Interviewer: The target is a DUF2019 domain-containing protein from Bacteroidota: MTKRLEISRTEIEEKFLQHSVQHGVLYVNGDYKKANKLHKELHNLYNHAKEQREEELFSEMLDNPDEYVKLWAAIFTLKSKPDIAENILKKLSTNSKVKMTASATLHLWKEGKLELLL

The starting binder is a nanobody: QVQLQESGGGLVQAGGSLRLSCTTSGLTISFFNMSWFRQAPGEEREFVGAISRNGGSTDYADSVKGRFTISRDNAKNTFYLQMNSLKTEDTAVYYCAAGVFLFDSEGRWYAYWGQGTQVTVSS

In silico complex, binder last:
């Protein structure tokens, strides 16, 4: 019986960085089918990190200079460290290329609907 | 309290046209992408089409491309579906939905849904 291979923390980090940026670029360019596929991949990375008890890697990336990375890192940190993640999202919502998505994320979080993004 | 309400449904002959509206309250739709879904009796909910929050990008199911047009008027908090060249296969309850990211067939990424409006296309 073959057990499912686990993903290393380093691989989760590398894929997260790549997919969050690529998702942002595709979304802005209007390629929503490809962006939705990357959202599914980000969802899978989030669950792998949770299953392996490594979700703190997302909070460690909140100060990444890339605004797409900041956005997804904040989304994935909201449940575990809401005060820090909310502050990042508030800043993104006022002055960033992701301001509309950050605003919608805060709205969903306030309504208890964050699971729709995870 | 967020509410989405569809209107404009009804009975129409095949080949005819119908325009659906989705009005919202408690929601600033300029933050959200908007989509239409439909569900015929005994079938799963089907993606019809979507429009981005700034109106710059649209997507349609293959079954409706060239016949249906989605639009939005963010100033009026209203979202539209113009349906032309209607077929009996278009008979369904039509739902509007609001979400942060577009997601075509799963409905998982839509935070808010309307209650639906019936469209019946007779032969």
């Amino acid at each position: 019986m073959t057990k499912r291979l686990e993903i290393s923390r380093t691989e989760i980090e590398e894929k997260f960085l790549q997919h969050s940026v690529q998702h942002g670029v595709l979304y802005v360019n209007g390629d929503y089918k490809k962006a939705n596929k990357l959202h599914k991949e980000l969802h899978n990375l989030y669950n792998h990190a949770k299953e392996q008890r490594e979700e703190e890697l997302f909070s460690e990336m909140l100060d990444n200079p890339d605004e797409y990375v900041k956005l997804w890192a904040a989304i994935f940190t909201l449940k575990s460290k809401p005060d820090i993640a909310e502050n990042i999202l508030k800043k993104l919502s006022t002055n960033s290329k992701v301001k509309m998505t950050a605003s919608a994320t805060l709205h969903l979080w306030k309504e208890g609907k964050l699971e729709l993004l995870l | 309290q967020v509410q989405l309400q569809e209107s404009g449904g009804g009975l129409v002959q095949a080949g005819g046209s119908l325009r659906l509206s989705c009005t919202t309250s408690g929601l600033t739709i300029s933050f959200f992408n908007m989509s239409w879904f439909r569900q015929a009796p005994g079938e799963e909910r089907e993606f019809v089409g979507a429009i981005s929050r700034n109106g710059g990008s649209t997507d349609y199911a293959d079954s409706v491309k060239g016949r249906f047009t989605i639009s939005r008027d963010n100033a009026k908090n209203t979202f539209y579906l113009q349906m032309n060249s209607l077929k009996t296969e278009d008979t369904a309850v039509y739902y509007c939905a609001a979400g942060v990211f577009l997601f075509d067939s799963e409905g998982r990424w839509y935070a808010y849904w309307g209650q639906g409006t019936q469209v019946t296309v007779s032969s």

How does it sit?

Designer: Numbering each chain sequentially, without an antibody scheme, CDR1 rests on the target's helical stretch from Met100 to His107. CDR2 meets target Tyr27, Tyr32 and Thr101, while CDR3 reaches from target His39 and Trp72 to Lys113 and Leu117. All structures and binding effects here are computed predictions, not experimental measurements.

Interviewer: The best design so far serves as the template. The first round gives the binder arginine in place of Phe32 and aspartate in place of Tyr110. What happens?

Designer: Phe32 lies against target Ala104 and His107, and Tyr110 grazes target Leu116. Predicted affinity decreases. No reliable pose emerges, so contacts cannot explain why.

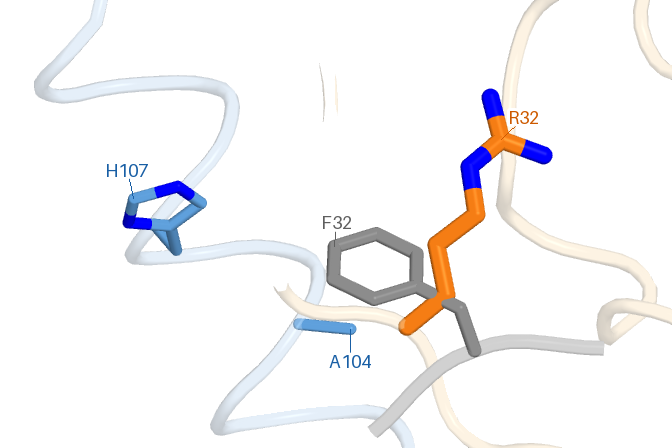
Arginine (orange) in place of binder Phe32 (gray), with target Ala104 and His107 (blue). The close-ups each come from a single predicted structure, whose polar contacts are dashed; the text goes by what most predictions agree on, which may be fewer bonds.

Interviewer: What about asparagine in place of Arg53 and tyrosine in place of Phe101?

Designer: Arg53 hydrogen-bonds to target Tyr27 and Thr101. Phe101 nestles among target His23, Tyr27, His39, Trp72, Thr101 and Leu117. The pair is predicted to be neutral, so the template stays. Tyr101 hydrogen-bonds to target His39 but packs less widely, and Asn53 makes only glancing contact. Gains and losses may cancel.

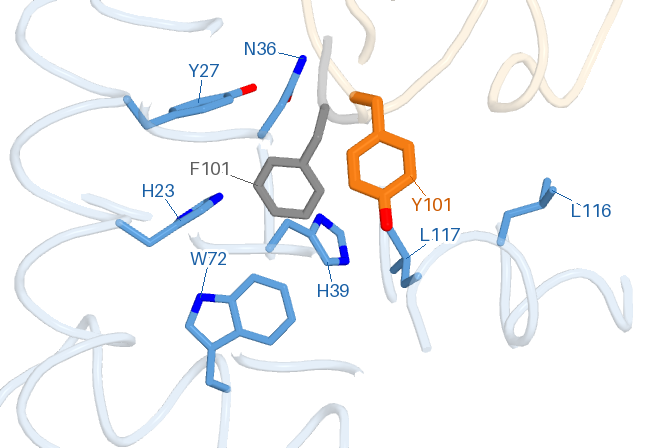
Tyrosine in place of Phe101, with target His23, Tyr27, His39 and Trp72.

Interviewer: And asparagine in place of Arg53 with valine in place of Ser52?

Designer: Ser52 sits against target Tyr32, and Arg53 holds the bonds just described. Predicted affinity increases greatly, and this becomes the template. Val52 keeps the Tyr32 contact, while Asn53 rests on target Met100. A nonpolar valine may suit the aromatic ring better than serine, though neither replacement is tested alone.

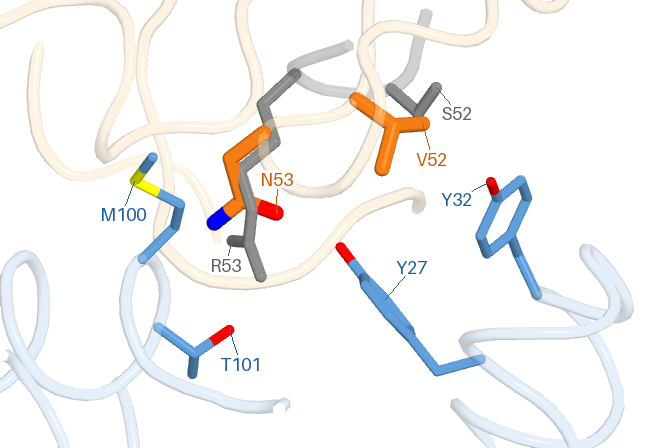
Valine in place of Ser52 and asparagine in place of Arg53, with target Tyr27, Tyr32, Met100 and Thr101.

Interviewer: Next, leucine in place of Phe103 and asparagine in place of Asp104?

Designer: Both old residues only brush target Asn36. The variant is a better predicted binder, and both replacements join the template. The new residues brush Asn36 just as lightly, and binder Trp109 leaves target His39, so the contacts do not explain the gain.

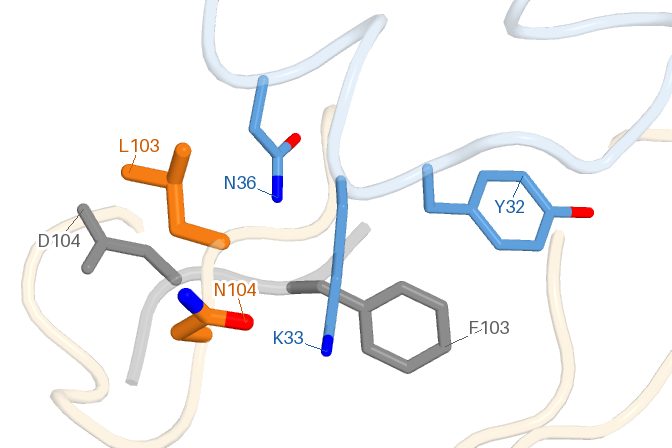
Leucine in place of Phe103 and asparagine in place of Asp104, with target Tyr32, Lys33 and Asn36.

Interviewer: How do arginine in place of Val52 and leucine in place of Phe101 fare?

Designer: Val52 touches target Tyr32, and Phe101 occupies the pocket around target Trp72. The calculation strongly disfavors the pair. Arg52 still meets Tyr32, but Leu101 keeps only target His39, Trp72 and Thr101. Leucine may underfill the pocket, although arginine could share the blame.

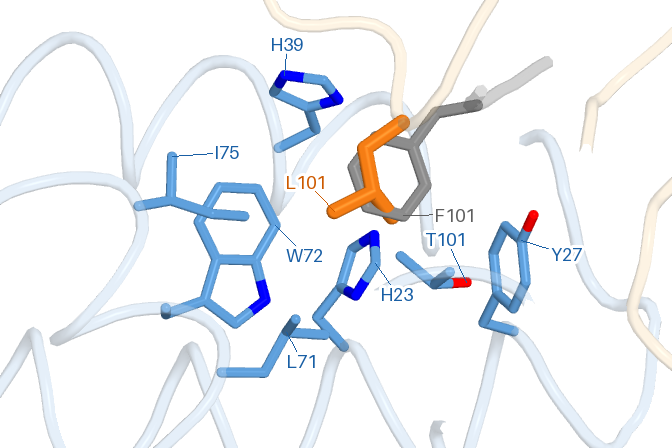
Leucine in place of Phe101, with target His23, Tyr27, His39, Trp72 and Thr101.

Interviewer: What of glutamine in place of Leu27 and valine in place of Arg108?

Designer: The originals skim target His107 and Leu116, respectively. Predicted affinity decreases sharply. Gln27 hydrogen-bonds to target His107 and Glu111, while Val108 finds no steady partner. Binder Asn53 loses the hydrogen bonds it makes in the template to target Tyr27 and Thr101, which may outweigh the new ones.

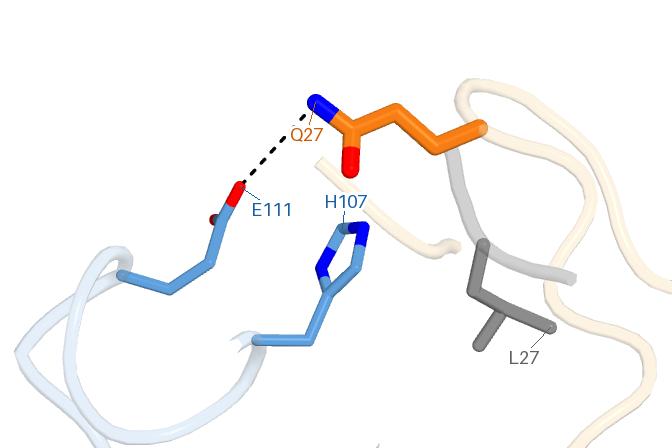
Glutamine in place of Leu27, with target His107 and Glu111.

Interviewer: And tyrosine in place of Phe31 with arginine in place of Tyr112?

Designer: Phe31 covers target Met100, Ser103 and Ala104. Tyr112 hydrogen-bonds to target His107 and lies against Leu108 and Lys113. This is a much poorer predicted binder. Tyr31 misses Ala104, and Arg112 forms a salt bridge with target Glu111 but sits near the positive Lys113. Repulsion and lost packing plausibly cost more than the bridge returns.

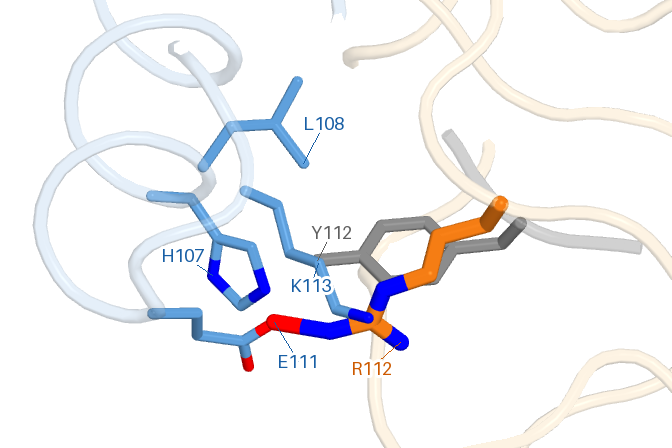
Arginine in place of Tyr112, with target His107, Leu108, Glu111 and Lys113.

Interviewer: What follows from proline in place of Phe101 and phenylalanine in place of Leu102?

Designer: Phe101 fills the pocket, and the Leu102 backbone hydrogen-bonds to target Asn36. The round is predicted to be strongly deleterious. The pose shifts, with Phe102 taking over much of the pocket and the Pro101 backbone bonding to target Tyr27. Binder Ala111 loses its backbone bond to target Lys113, suggesting that moving the ring disturbs the wider loop.

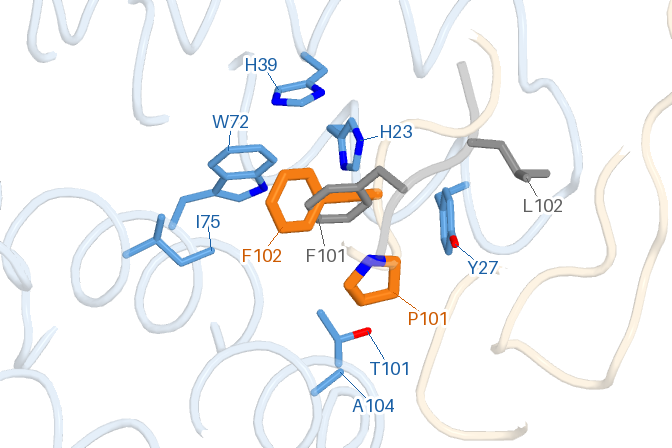
Proline in place of Phe101 and phenylalanine in place of Leu102, with target Tyr27, His39, Trp72 and Thr101.

Interviewer: Then histidine in place of Phe32 and isoleucine in place of Leu102?

Designer: Phe32 contacts target Ala104, His107 and Leu108, while Leu102 makes that backbone bond to target Asn36. Predicted affinity decreases steeply. The variant cannot be placed with confidence, which leaves the cause open.

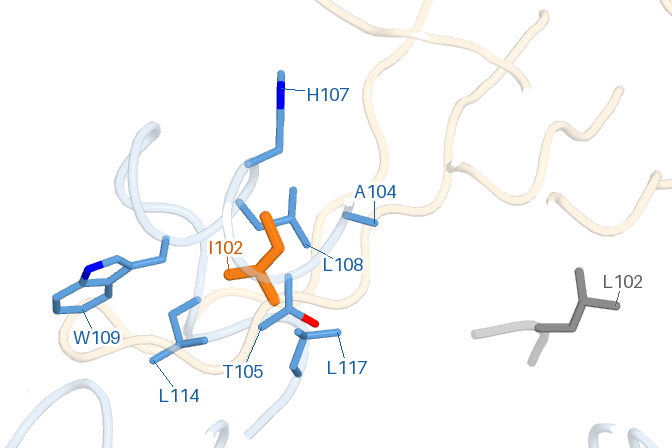
Isoleucine in place of Leu102, overlaid on the template's pose, with target Ala104, His107 and Leu108.

Interviewer: What happens with aspartate in place of Phe31 and leucine in place of Phe101?

Designer: Phe31 spans target Met100, Ser103 and Ala104, and Phe101 sits in its pocket. The result is a far poorer predicted binder. The pose moves, leaving Asp31 against only target Met100, and Leu101 against target Trp72 and Thr101. A charge probably suits that largely nonpolar patch badly, and leucine again reaches less of the pocket.

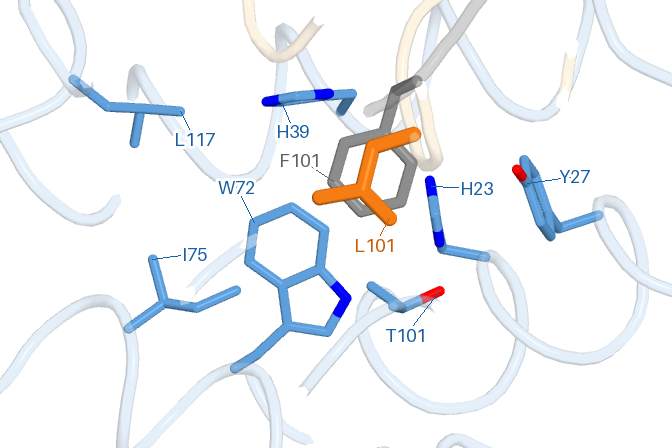
Leucine in place of Phe101, with target His23, Tyr27, His39, Trp72, Thr101 and Leu117.

Interviewer: How about tyrosine in place of Phe32 and isoleucine in place of Asn54?

Designer: Phe32 rests on target Ala104, His107 and Leu108, and Asn54 grazes target Tyr27 and Val28. The pair is heavily disfavored by the calculation. The new tyrosine hydrogen-bonds to target His107, and Ile54 leans on target Tyr27. However, binder Phe31, Asn53 and Tyr112 each lose some packing, so the replacements may unsettle their neighbors.

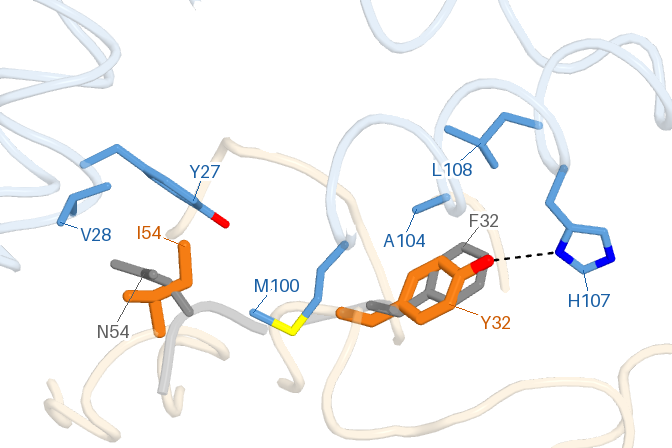
Tyrosine in place of Phe32 and isoleucine in place of Asn54, with target Tyr27, Val28, Ala104, His107 and Leu108.

Interviewer: And threonine in place of Ser30 with alanine in place of Ser57?

Designer: Ser30 just reaches target Met100, while Ser57 hydrogen-bonds to target Tyr32. Predicted affinity decreases. Thr30 remains peripheral, and Ala57, lacking a hydroxyl, merely brushes Tyr32. The missing bond is the likelier cause, though the two replacements are not separated.

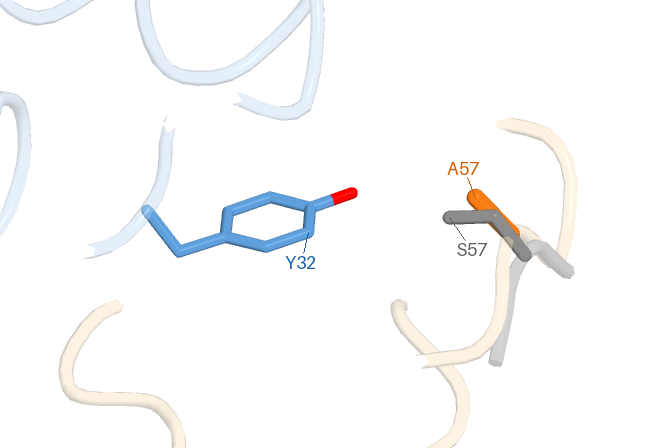
Alanine in place of Ser57, with target Tyr32.

Interviewer: What does leucine do in place of both Phe31 and Tyr112?

Designer: Phe31 lies across target Met100, Ser103 and Ala104, and Tyr112 across target His107, Leu108 and Lys113. The combination is predicted to be highly deleterious. Leu31 retains only Met100, and Leu112 only Lys113, with no bond to His107. Flat rings seem to cover this surface better than branched side chains.

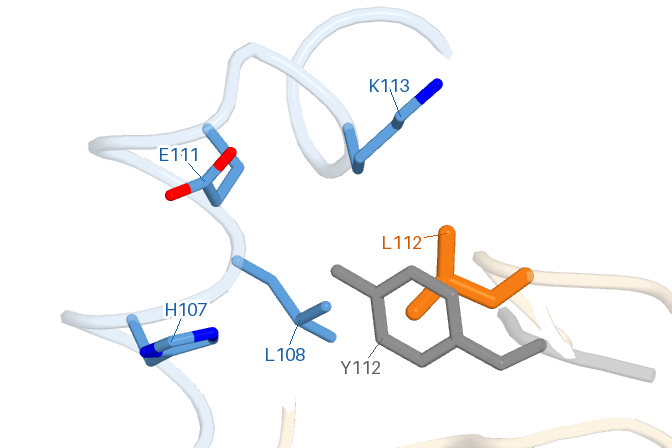
Leucine in place of Tyr112, with target His107, Leu108, Glu111 and Lys113.

Interviewer: Suppose leucine in place of Phe31 comes with tyrosine in place of Phe32?

Designer: Together the two phenylalanines cover the target's surface from Met100 to Leu108. Predicted affinity decreases by a wide margin. Leu31 holds only target Met100, the new tyrosine scarcely reaches target His107, and binder Tyr112 loses its bond to that histidine. CDR1 appears to lose much of its footing.

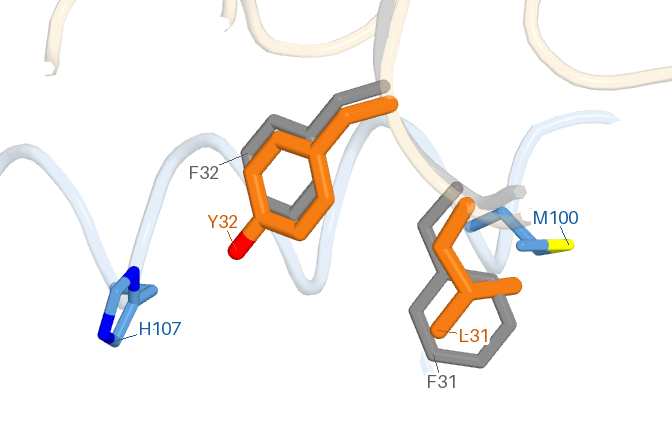
Leucine in place of Phe31 and tyrosine in place of Phe32, with the template overlaid on the new pose, beside target Met100 and His107.

Interviewer: What about tyrosine in place of Phe31 and aspartate in place of Asn54?

Designer: Phe31 meets target Met100, Ser103 and Ala104, and Asn54 skims target Tyr27 and Val28. Predicted affinity is essentially unchanged, and the template stays. Tyr31 preserves the ring's contacts, while Asp54 lightly touches target Val28 and Lys97. Tyrosine seems tolerable here, which points toward Arg112 as the trouble in its earlier pairing.

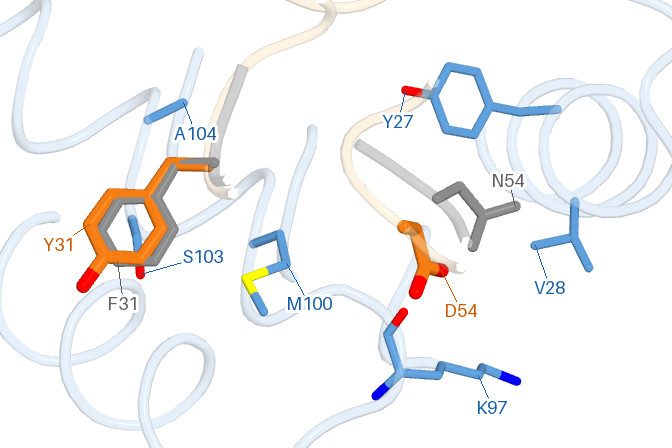
Tyrosine in place of Phe31 and aspartate in place of Asn54, with target Val28, Lys97, Met100, Ser103 and Ala104.

Interviewer: How does valine fare in place of both Asn53 and Ala111?

Designer: Asn53 hydrogen-bonds to target Tyr27 and Thr101, and the Ala111 backbone to target Lys113. The calculation strongly disfavors this variant. Val53 presses against target Tyr27 and Met100, and Val111 against target Leu108, Lys113 and Leu116, but those bonds are gone. Extra nonpolar contact apparently fails to replace them.

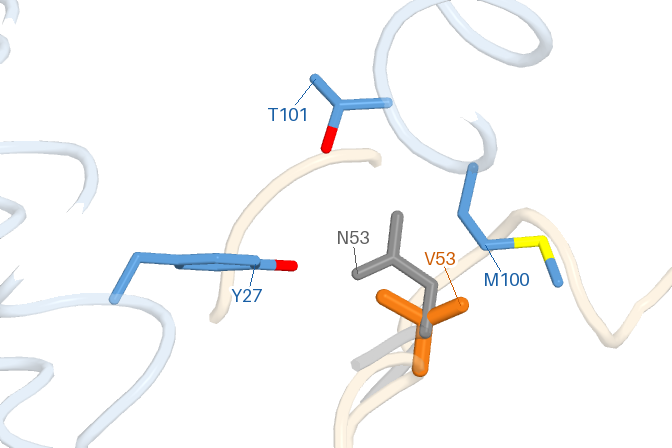
Valine in place of Asn53, with target Tyr27, Met100 and Thr101.

Interviewer: Next, serine in place of Asn53 and phenylalanine in place of Tyr112?

Designer: Asn53 links target Tyr27 and Thr101, and Tyr112 bonds to target His107. This is a much poorer predicted binder. Ser53 only grazes Tyr27, while Phe112 keeps target Leu108 and Lys113 but loses His107. Serine is probably too short, and phenylalanine lacks the hydroxyl, so either could contribute.

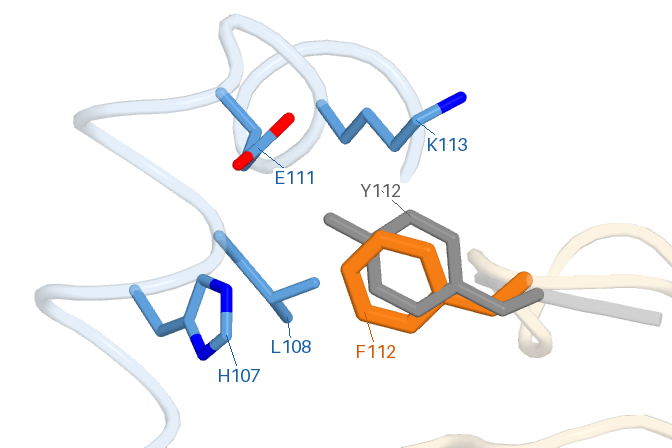
Phenylalanine in place of Tyr112, with target His107, Leu108, Glu111 and Lys113.

Interviewer: And alanine in place of Gly99 with phenylalanine in place of Leu103?

Designer: Gly99 has no lasting contact with the target, and Leu103 brushes target Asn36. Predicted affinity decreases. Ala99 also finds no partner, the restored Phe103 lies against target Asn36 and His39, and binder Glu106 gains a salt bridge with target Lys40. These contacts do not explain the loss.

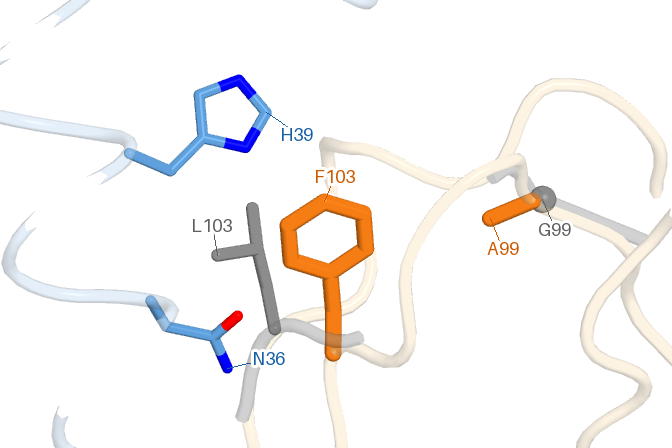
Alanine in place of Gly99 and phenylalanine in place of Leu103, with target Asn36 and His39.

Interviewer: Where does that leave the template?

Designer: The best design overall comes from the fourth round and is a far better predicted binder than the start. It carries valine in place of Ser52, asparagine in place of Arg53, leucine in place of Phe103 and asparagine in place of Asp104, and its interface is modelled with confidence.

Its sequence is: QVQLQESGGGLVQAGGSLRLSCTTSGLTISFFNMSWFRQAPGEEREFVGAIVNNGGSTDYADSVKGRFTISRDNAKNTFYLQMNSLKTEDTAVYYCAAGVFLLNSEGRWYAYWGQGTQVTVSS

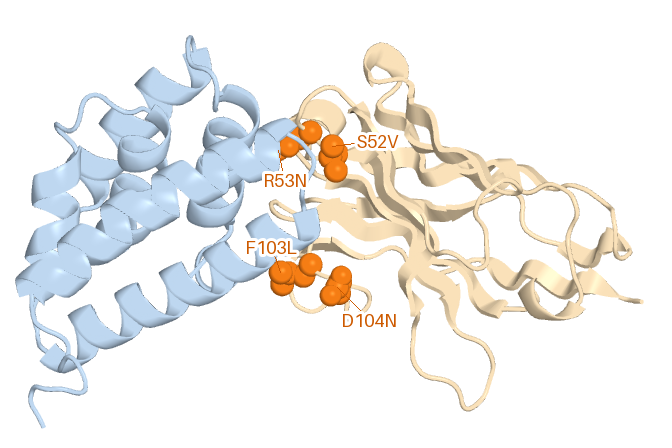
The whole final complex, with the target pale blue, the binder pale orange and side chains that differ from the start as orange spheres.

Interviewer: What does this target want from a binder?

Designer: The predictions favor aromatic anchors. Binder Phe101 fills the pocket around target His39 and Trp72. Binder Phe31 and Phe32 cover the stretch from target Met100 to Leu108, with tyrosine apparently tolerated at 31. Binder Tyr112 supplies both a ring and a hydroxyl for target His107.

Around them, the predictions favor a compact nonpolar residue at binder position 52 and serine at 57, both meeting target Tyr32, and asparagine at 53 to bond with target Tyr27 and Thr101. The backbones of binder Val100, Leu102 and Ala111 hold target Tyr27, Asn36 and Lys113, respectively.

They disfavor variants that shrink the anchors or give them a charge, replace binder Phe32, or trade the template's hydrogen bonds for nonpolar bulk. A new hydrogen bond or salt bridge is not enough to raise predicted affinity in these rounds when established contacts are lost alongside it.